User: The target is an antibiotic biosynthesis monooxygenase domain-containing protein from Mycobacterium.

Target sequence: MTVIVLLELKFKPDEVGAGRELMGRTLETTRAFEGNLRTDVWVDEDDEAHWIIYEEWESVEHDEAYRAFRAGEGKVTQLPPLLAAPPVKTRYTTTDV

Starting minibinder: LRELFEFLEQFEDDEIAQEVIAETTRRFEDFGGNIYDLTPAELKTWKEWVLNGIRRLRRERNQ

Predicted starting complex, target first:
């Protein structure tokens, strides 16, 4: 069952450039990860430091395997210092309406 | 680890701070962090997030 993950990032205003560079490389791995169907970056048109990373995964298990990778071997230790607030991760399923 | 616990002791009886600490820690761990194995940069960042969150929540509740 396909799942959607929204990852909200709020960069420090003076770290947006560094954030773009870091996330460019980071998301290459995300998009190549088993079960990733789509990964897009949405930027708040009123605040260039406020992003949503939209991720689409084949299943909950695929998302959880990716999360486990980022908790261990794939940890992106350079990202938290660029953020003004903790990231917010929310997971959704879809429905036919 | 000792620095983390010393920081937390400051807020032992602070209900708003405890709420922020719990939520900030949860979000950090959801993002793949481990609060018991923080680099110095991660600890500094986590503390900053906590302090900013406390200030924000107190303002929202007029406390």

All structures and effects on binding here are computed, so they are plausible estimates rather than measurements.

What happens in the first round, with alanine in place of Asp37 in a binder loop and arginine in place of Glu48 on helix 3?

Reply: The predicted effect is negative, and the starting design remains the baseline. Asp37 only grazes the target's Lys75, while Glu48 forms a salt bridge with the target's Lys12. The variant cannot be placed reliably. Putting a positive charge opposite that lysine is a likely cause, though the two changes are not separated.

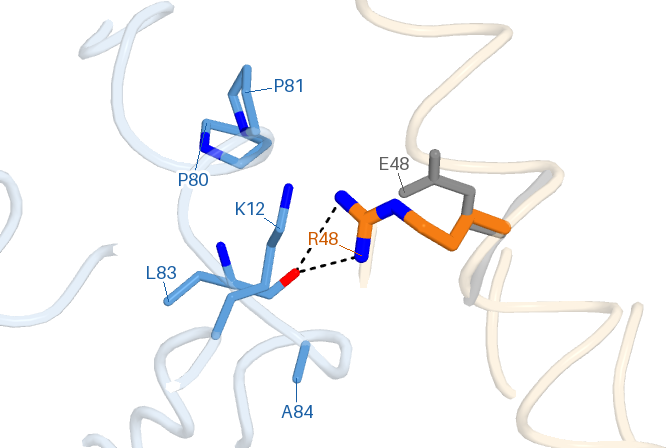
Arginine (orange) in place of Glu48 (gray), with target residues in blue, including Lys12, Leu83 and Ala84. The close-ups each come from a single predicted structure, whose polar contacts are dashed; the discussion ignores those that don't recur across predictions.

User: What about glutamine in place of Trp49, on helix 3?

Reply: It comes out far behind in the prediction and is dropped. Trp49 lies against the target's Pro80, Leu83, Ala85, Pro86 and Pro87, and hydrogen bonds to the backbone of Leu83. With glutamine, no dependable binding arrangement emerges. Its amide can donate a hydrogen bond, but probably cannot replace a broad ring on such a nonpolar surface.

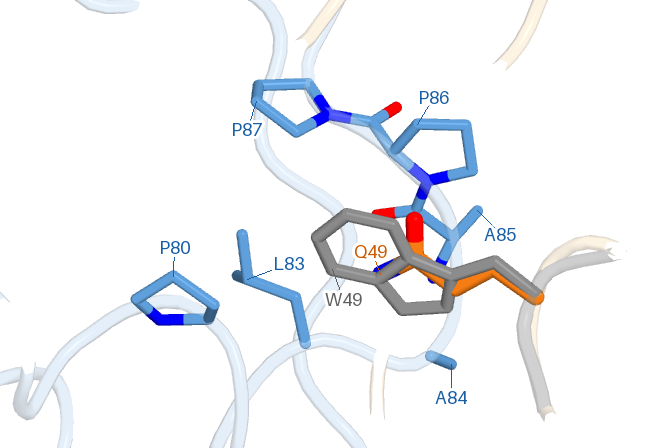
Glutamine in place of Trp49, overlaid on the baseline pose near target Pro80, Leu83 and Pro87.

User: And arginine in place of Trp49?

Reply: Arginine is predicted to impair binding severely, so tryptophan stays. The binder's position on the target becomes uncertain. Arginine is long and has a flat end, but covering the proline-rich patch as tryptophan does would presumably mean burying a charge.

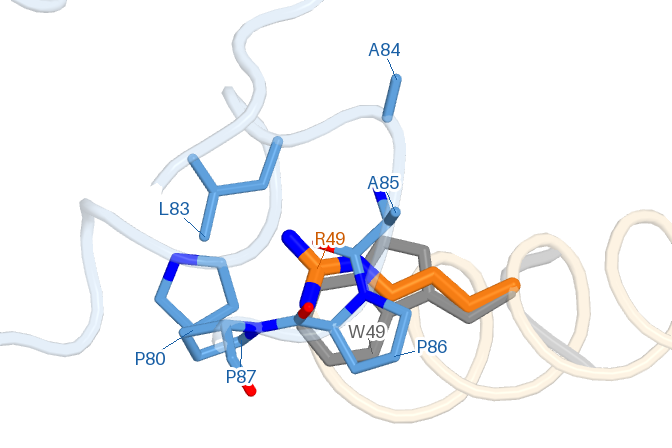
Arginine in place of Trp49, laid onto the baseline pose beside target Pro80 and Leu83 through Pro87.

User: How does histidine in place of Trp49 fare?

Reply: The predicted effect is strongly negative, and the baseline holds. Again there is no trustworthy placement. Histidine offers an aromatic ring and an NH donor, as tryptophan does, which suggests that the patch also needs the size and hydrophobicity of the double ring.

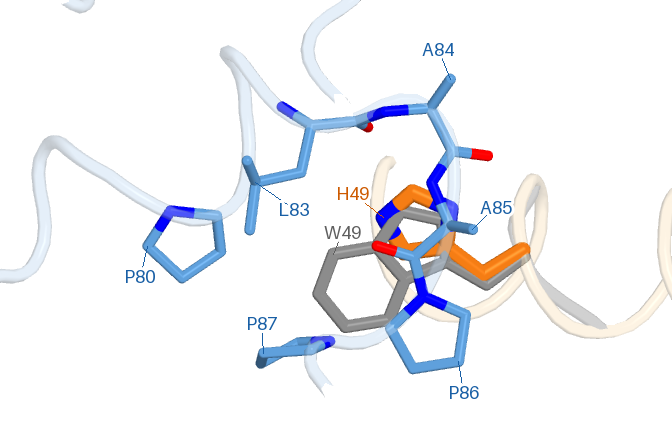
Histidine in place of Trp49, superimposed on the baseline pose with target Leu83, Ala85 and Pro86.

User: What does histidine in place of Phe31, on helix 2, do?

Reply: It is predicted to improve binding and becomes the baseline. Phe31 touches the target's Leu7, Leu79, Pro80 and Pro87. Histidine keeps only Pro87, but adds a hydrogen bond to its backbone. Elsewhere, the binder's Trp49 gains contact with target Ala84, its Asn52 hydrogen bonds to that alanine's backbone, and its Thr45 loses target Pro81. The phenyl ring may fit awkwardly despite its wider reach.

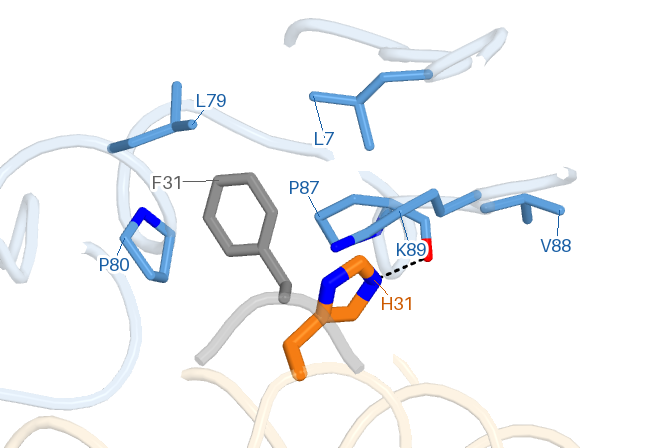
Histidine in place of Phe31, with target Leu7, Leu79, Pro80 and Pro87.

User: The next round puts glutamate in place of His31 and methionine in place of Leu38, a loop residue. What follows?

Reply: The pair comes out ahead in the prediction, and both changes carry forward. Glu31 still rests against the target's Pro87, though the backbone hydrogen bond is gone. Neither leucine nor methionine at binder position 38 has a lasting target contact. The contacts do not explain the gain, and neither change can take the credit alone.

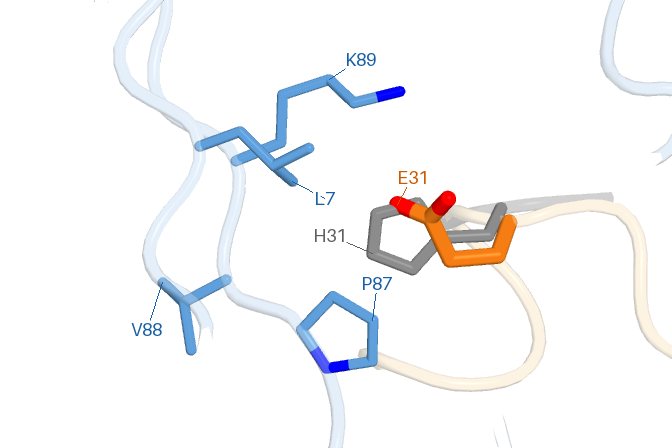
Glutamate in place of His31, near target Leu7, Pro87, Val88 and Lys89.

User: What about asparagine in place of Glu48 together with valine in place of Trp49?

Reply: Together they are predicted to destabilize the complex greatly, and neither is kept. The baseline has the salt bridge to target Lys12 and the tryptophan spread over the target's proline-rich loop, whereas the variant finds no convincing position. Asparagine lacks the charge, and valine lacks the reach and the side-chain donor. Given the earlier rounds, losing tryptophan could be enough to explain this.

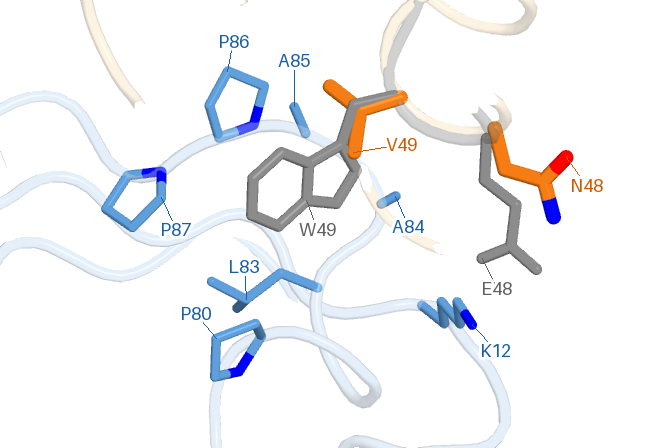
Asparagine in place of Glu48 and valine in place of Trp49, overlaid on the baseline pose with target Lys12, Leu83 and Pro86.

User: And leucine in place of Phe28, on helix 2?

Reply: The prediction is about level, so the baseline keeps phenylalanine. Neither side chain consistently touches the target here. The binder's Glu31 loses its contact with target Pro87, apparently at little cost.

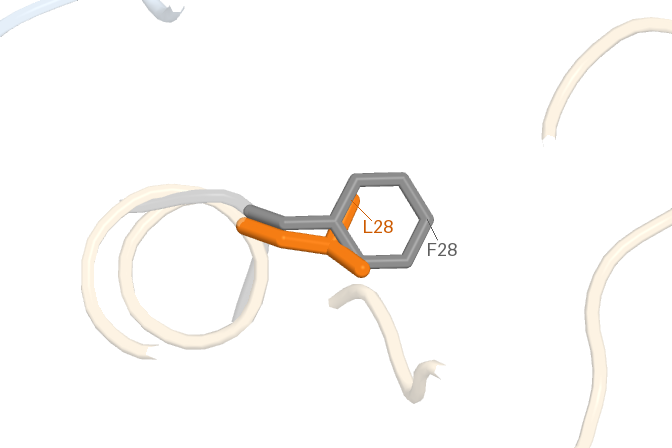
Leucine in place of Phe28, with no target residue near enough to draw.

User: What happens with aspartate in place of Glu48?

Reply: This change is predicted to impair binding and is set aside. Glutamate reaches the target's Lys12, while aspartate holds no regular contact. The charge is the same but the side chain is one carbon shorter, so the salt bridge seems to depend on length.

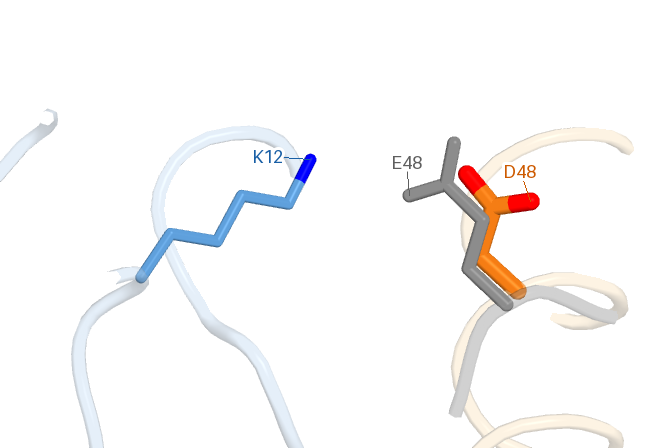
Aspartate in place of Glu48, shown with target Lys12.

User: How about isoleucine in place of Glu31?

Reply: It comes out far ahead in the prediction and joins Met38 in the baseline. Where glutamate meets only the target's Pro87, isoleucine nestles against Leu7, Leu79, Pro80 and Pro87. Phenylalanine has those same partners in the starting design, so the likely advantage is shape: a compact, branched hydrocarbon may suit this nonpolar site better than a large ring or a polar group.

Other contacts adjust too. The binder's Arg27 trades target Val88 for Pro87, its Phe28 reaches target Pro80, and its Asp30 meets target Lys89. The salt bridge from binder Glu42 to target Lys75 disappears, as does Trp49's contact with target Ala84.

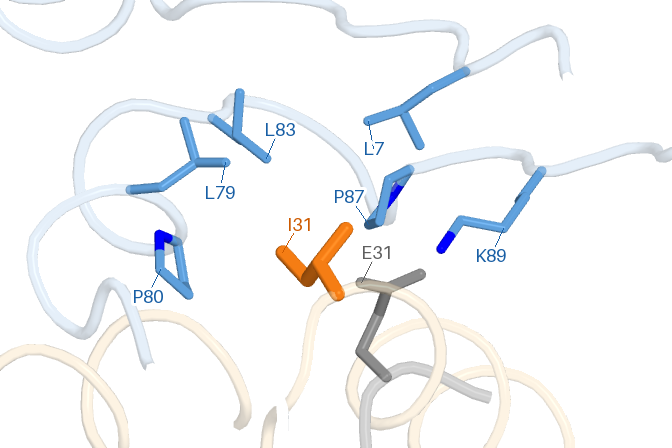
Isoleucine in place of Glu31, among target Leu7, Leu79, Pro80 and Pro87.

User: What does aspartate in place of Asn52, on helix 3, do?

Reply: Predicted binding is essentially unchanged, and asparagine stays. In this baseline Asn52 has no persistent partner on the target, and aspartate finds none either, so the added charge probably has little to act on.

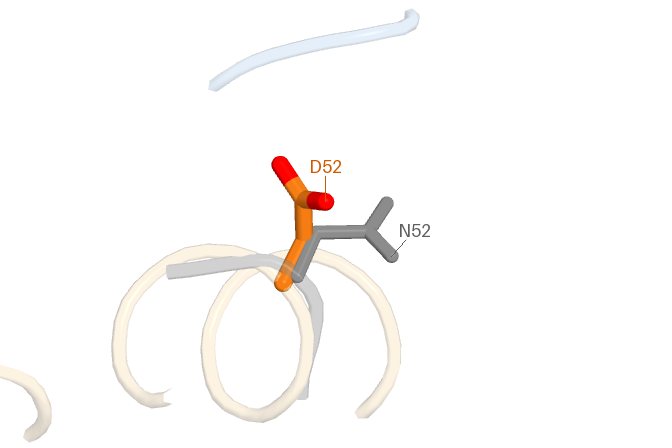
Aspartate in place of Asn52, with no target residue within drawing range.

User: What about glutamine in place of Asp30, on helix 2, plus phenylalanine in place of Trp49?

Reply: The predicted effect is large and negative, leaving the baseline as it is. Gln30 keeps the contact with target Lys89 and adds a hydrogen bond to its backbone. Phe49 covers the target from Leu83 through Pro86, but loses Pro80, Pro87 and the hydrogen bond to Leu83. Binder Glu48 also loses its bridge to target Lys12. The smaller ring, which has no donor, is the likelier culprit, although neither change is tested alone.

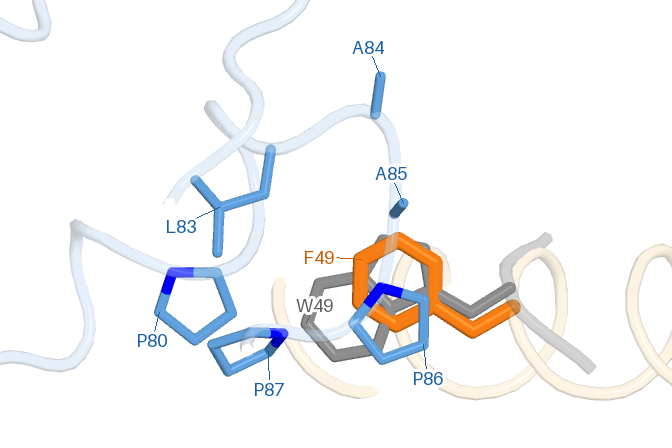
Phenylalanine in place of Trp49, beside target Pro80 and Leu83 through Pro87.

User: And isoleucine in place of Gly32, in the loop after helix 2?

Reply: The variant falls far behind in the prediction and is discarded. Glycine just brushes the target's Arg70, Ala71 and Lys75. Isoleucine contacts target Pro80 and makes a backbone hydrogen bond with Lys75, but the binder shifts. Its Arg27, Phe28 and Asp30 lose the contacts that arrived with Ile31, and the older ones with target Val88, Lys75 and Ala84 return. There may be too little room for a bulky side chain here.

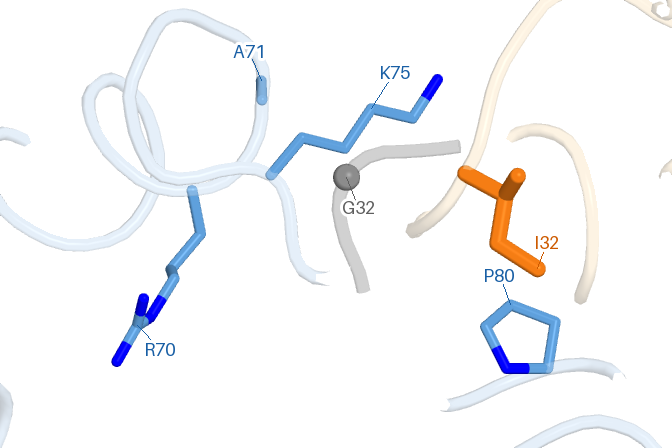
Isoleucine in place of Gly32, with target Arg70, Ala71, Lys75 and Pro80.

User: This round has glutamate in place of both Gly32 and the loop residue Thr39. How does it fare?

Reply: It is predicted to destabilize the complex severely, so neither change is adopted. Glu32 reaches target Pro80, and Glu39 touches target Thr77 as threonine does. However, the binder's Ile31 loses target Leu7 and Leu79, and its Arg27 moves from target Pro87 to Val88. Crowding at position 32 may unseat the neighboring isoleucine, though Glu39 could contribute.

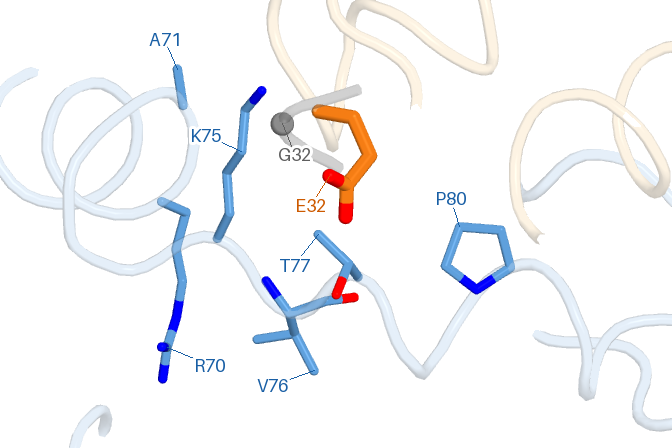
Glutamate in place of Gly32, near target Arg70, Lys75, Thr77 and Pro80.

User: What about alanine in place of Gly32?

Reply: Alanine comes out behind in the prediction, though by less than the variants with larger residues there, and glycine stays. It gains a contact with target Pro80, which does not itself explain the loss. Even a methyl group may crowd this spot, or the loop may need a backbone shape that glycine adopts most easily.

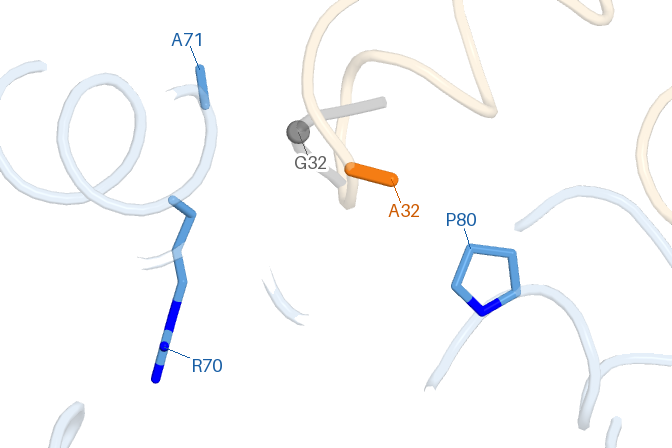
Alanine in place of Gly32, beside target Arg70, Ala71 and Pro80.

User: How does tyrosine in place of Asp30 do?

Reply: The predicted effect is roughly neutral, so Asp30 remains. Tyrosine extends the contact from target Lys89 to Pro87 and Val88. The binder's Thr24 and Arg27 also pick up target Pro86 and Val88, respectively, and its Asp37 makes a backbone hydrogen bond with target Lys75. A broader interface does not necessarily mean stronger predicted binding.

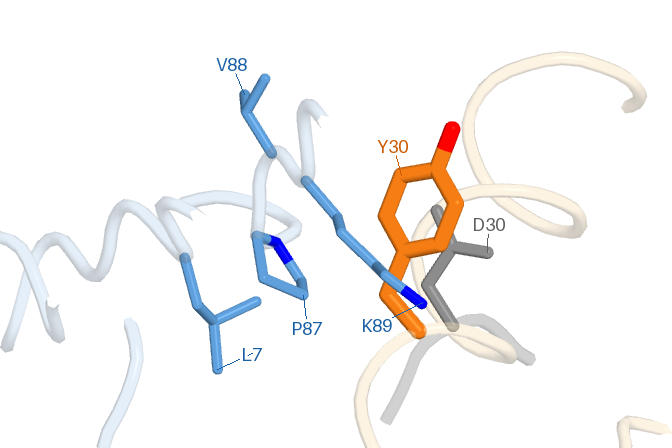
Tyrosine in place of Asp30, with target Leu7, Pro87, Val88 and Lys89.

User: And glycine in place of Asp13, in a binder loop?

Reply: It makes no clear difference to predicted binding and is not carried forward. Neither residue engages the target steadily, and the loop appears to tolerate the extra flexibility.

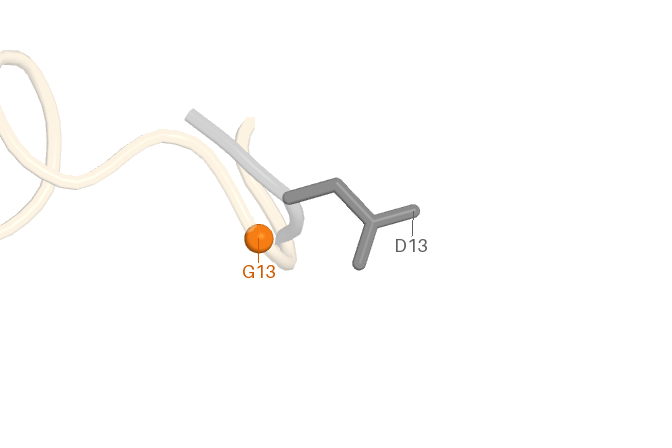
Glycine in place of Asp13, with no target residue close enough to show.

User: What about isoleucine in place of Phe28 along with tyrosine in place of Ile31?

Reply: The pair is predicted to impair binding greatly, and both changes are dropped. Ile28 lacks phenylalanine's contact with target Pro80, while Tyr31 keeps target Pro87 but gives up Leu7, Leu79 and Pro80. The binder moves: its Arg27, Asp30 and Thr39 lose target Pro87, Lys89 and Thr77, respectively, and the earlier contacts with target Val88, Lys75 and Ala84 reappear. Tyrosine may be too large for the site that isoleucine fills, though the change at position 28 could share the blame.

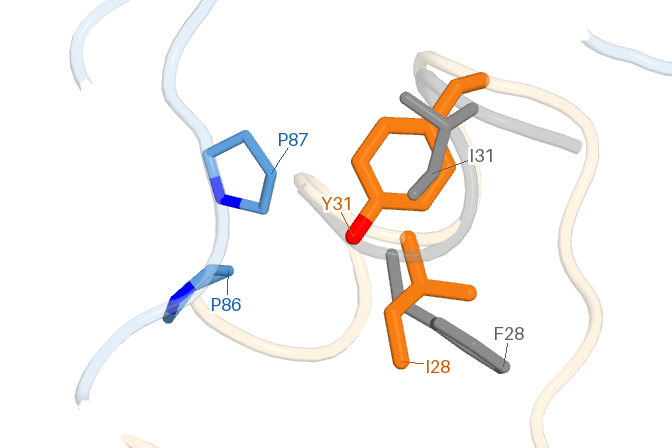
Tyrosine in place of Ile31 and isoleucine in place of Phe28, with the baseline binder laid onto the new pose near target Pro86 and Pro87.

User: What happens with arginine in place of Asn34, in the loop after helix 2?

Reply: The prediction is about even, and the baseline stands. Asparagine skims the target's Lys75, and arginine only skims Ala71 and Lys75. Such glancing contact probably makes length and charge matter little.

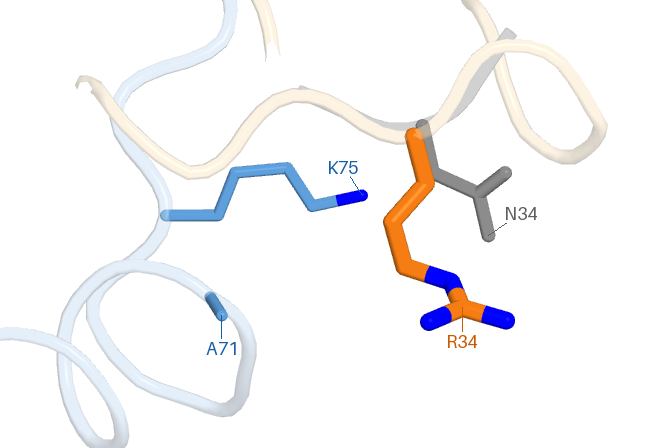
Arginine in place of Asn34, near target Ala71 and Lys75.

User: Which design is best overall?

Reply: It is the one with isoleucine in place of Phe31 and methionine in place of Leu38. It comes out far ahead of the starting design in the prediction, and its interface is modelled with confidence.

Final sequence: LRELFEFLEQFEDDEIAQEVIAETTRRFEDIGGNIYDMTPAELKTWKEWVLNGIRRLRRERNQ

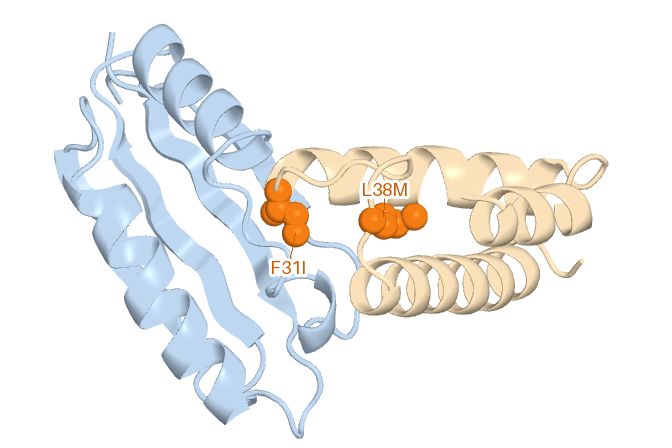
The whole final complex, with the target pale blue, the binder pale orange, and the binder's Ile31 and Met38 as orange spheres.

User: What does this target want from a binder?

Reply: The predictions favor two nonpolar anchors on the target's proline-rich surface. One is tryptophan at binder position 49, spanning target Pro80, Pro86 and Pro87 and hydrogen bonding to the backbone of Leu83. The other is a compact, branched isoleucine at position 31, against target Leu7, Leu79, Pro80 and Pro87. Beside them, the predictions favor glutamate at binder position 48, long enough to reach target Lys12, and glycine at 32. Binder Met38 is retained, but its own contribution is unknown.

They argue against replacing the tryptophan, putting a large ring or polar group at 31, shortening or reversing the charged side chain at 48, or adding a side chain at 32. Binder positions 13, 30, 34 and 52 tolerate the single changes tried, with no predicted gain.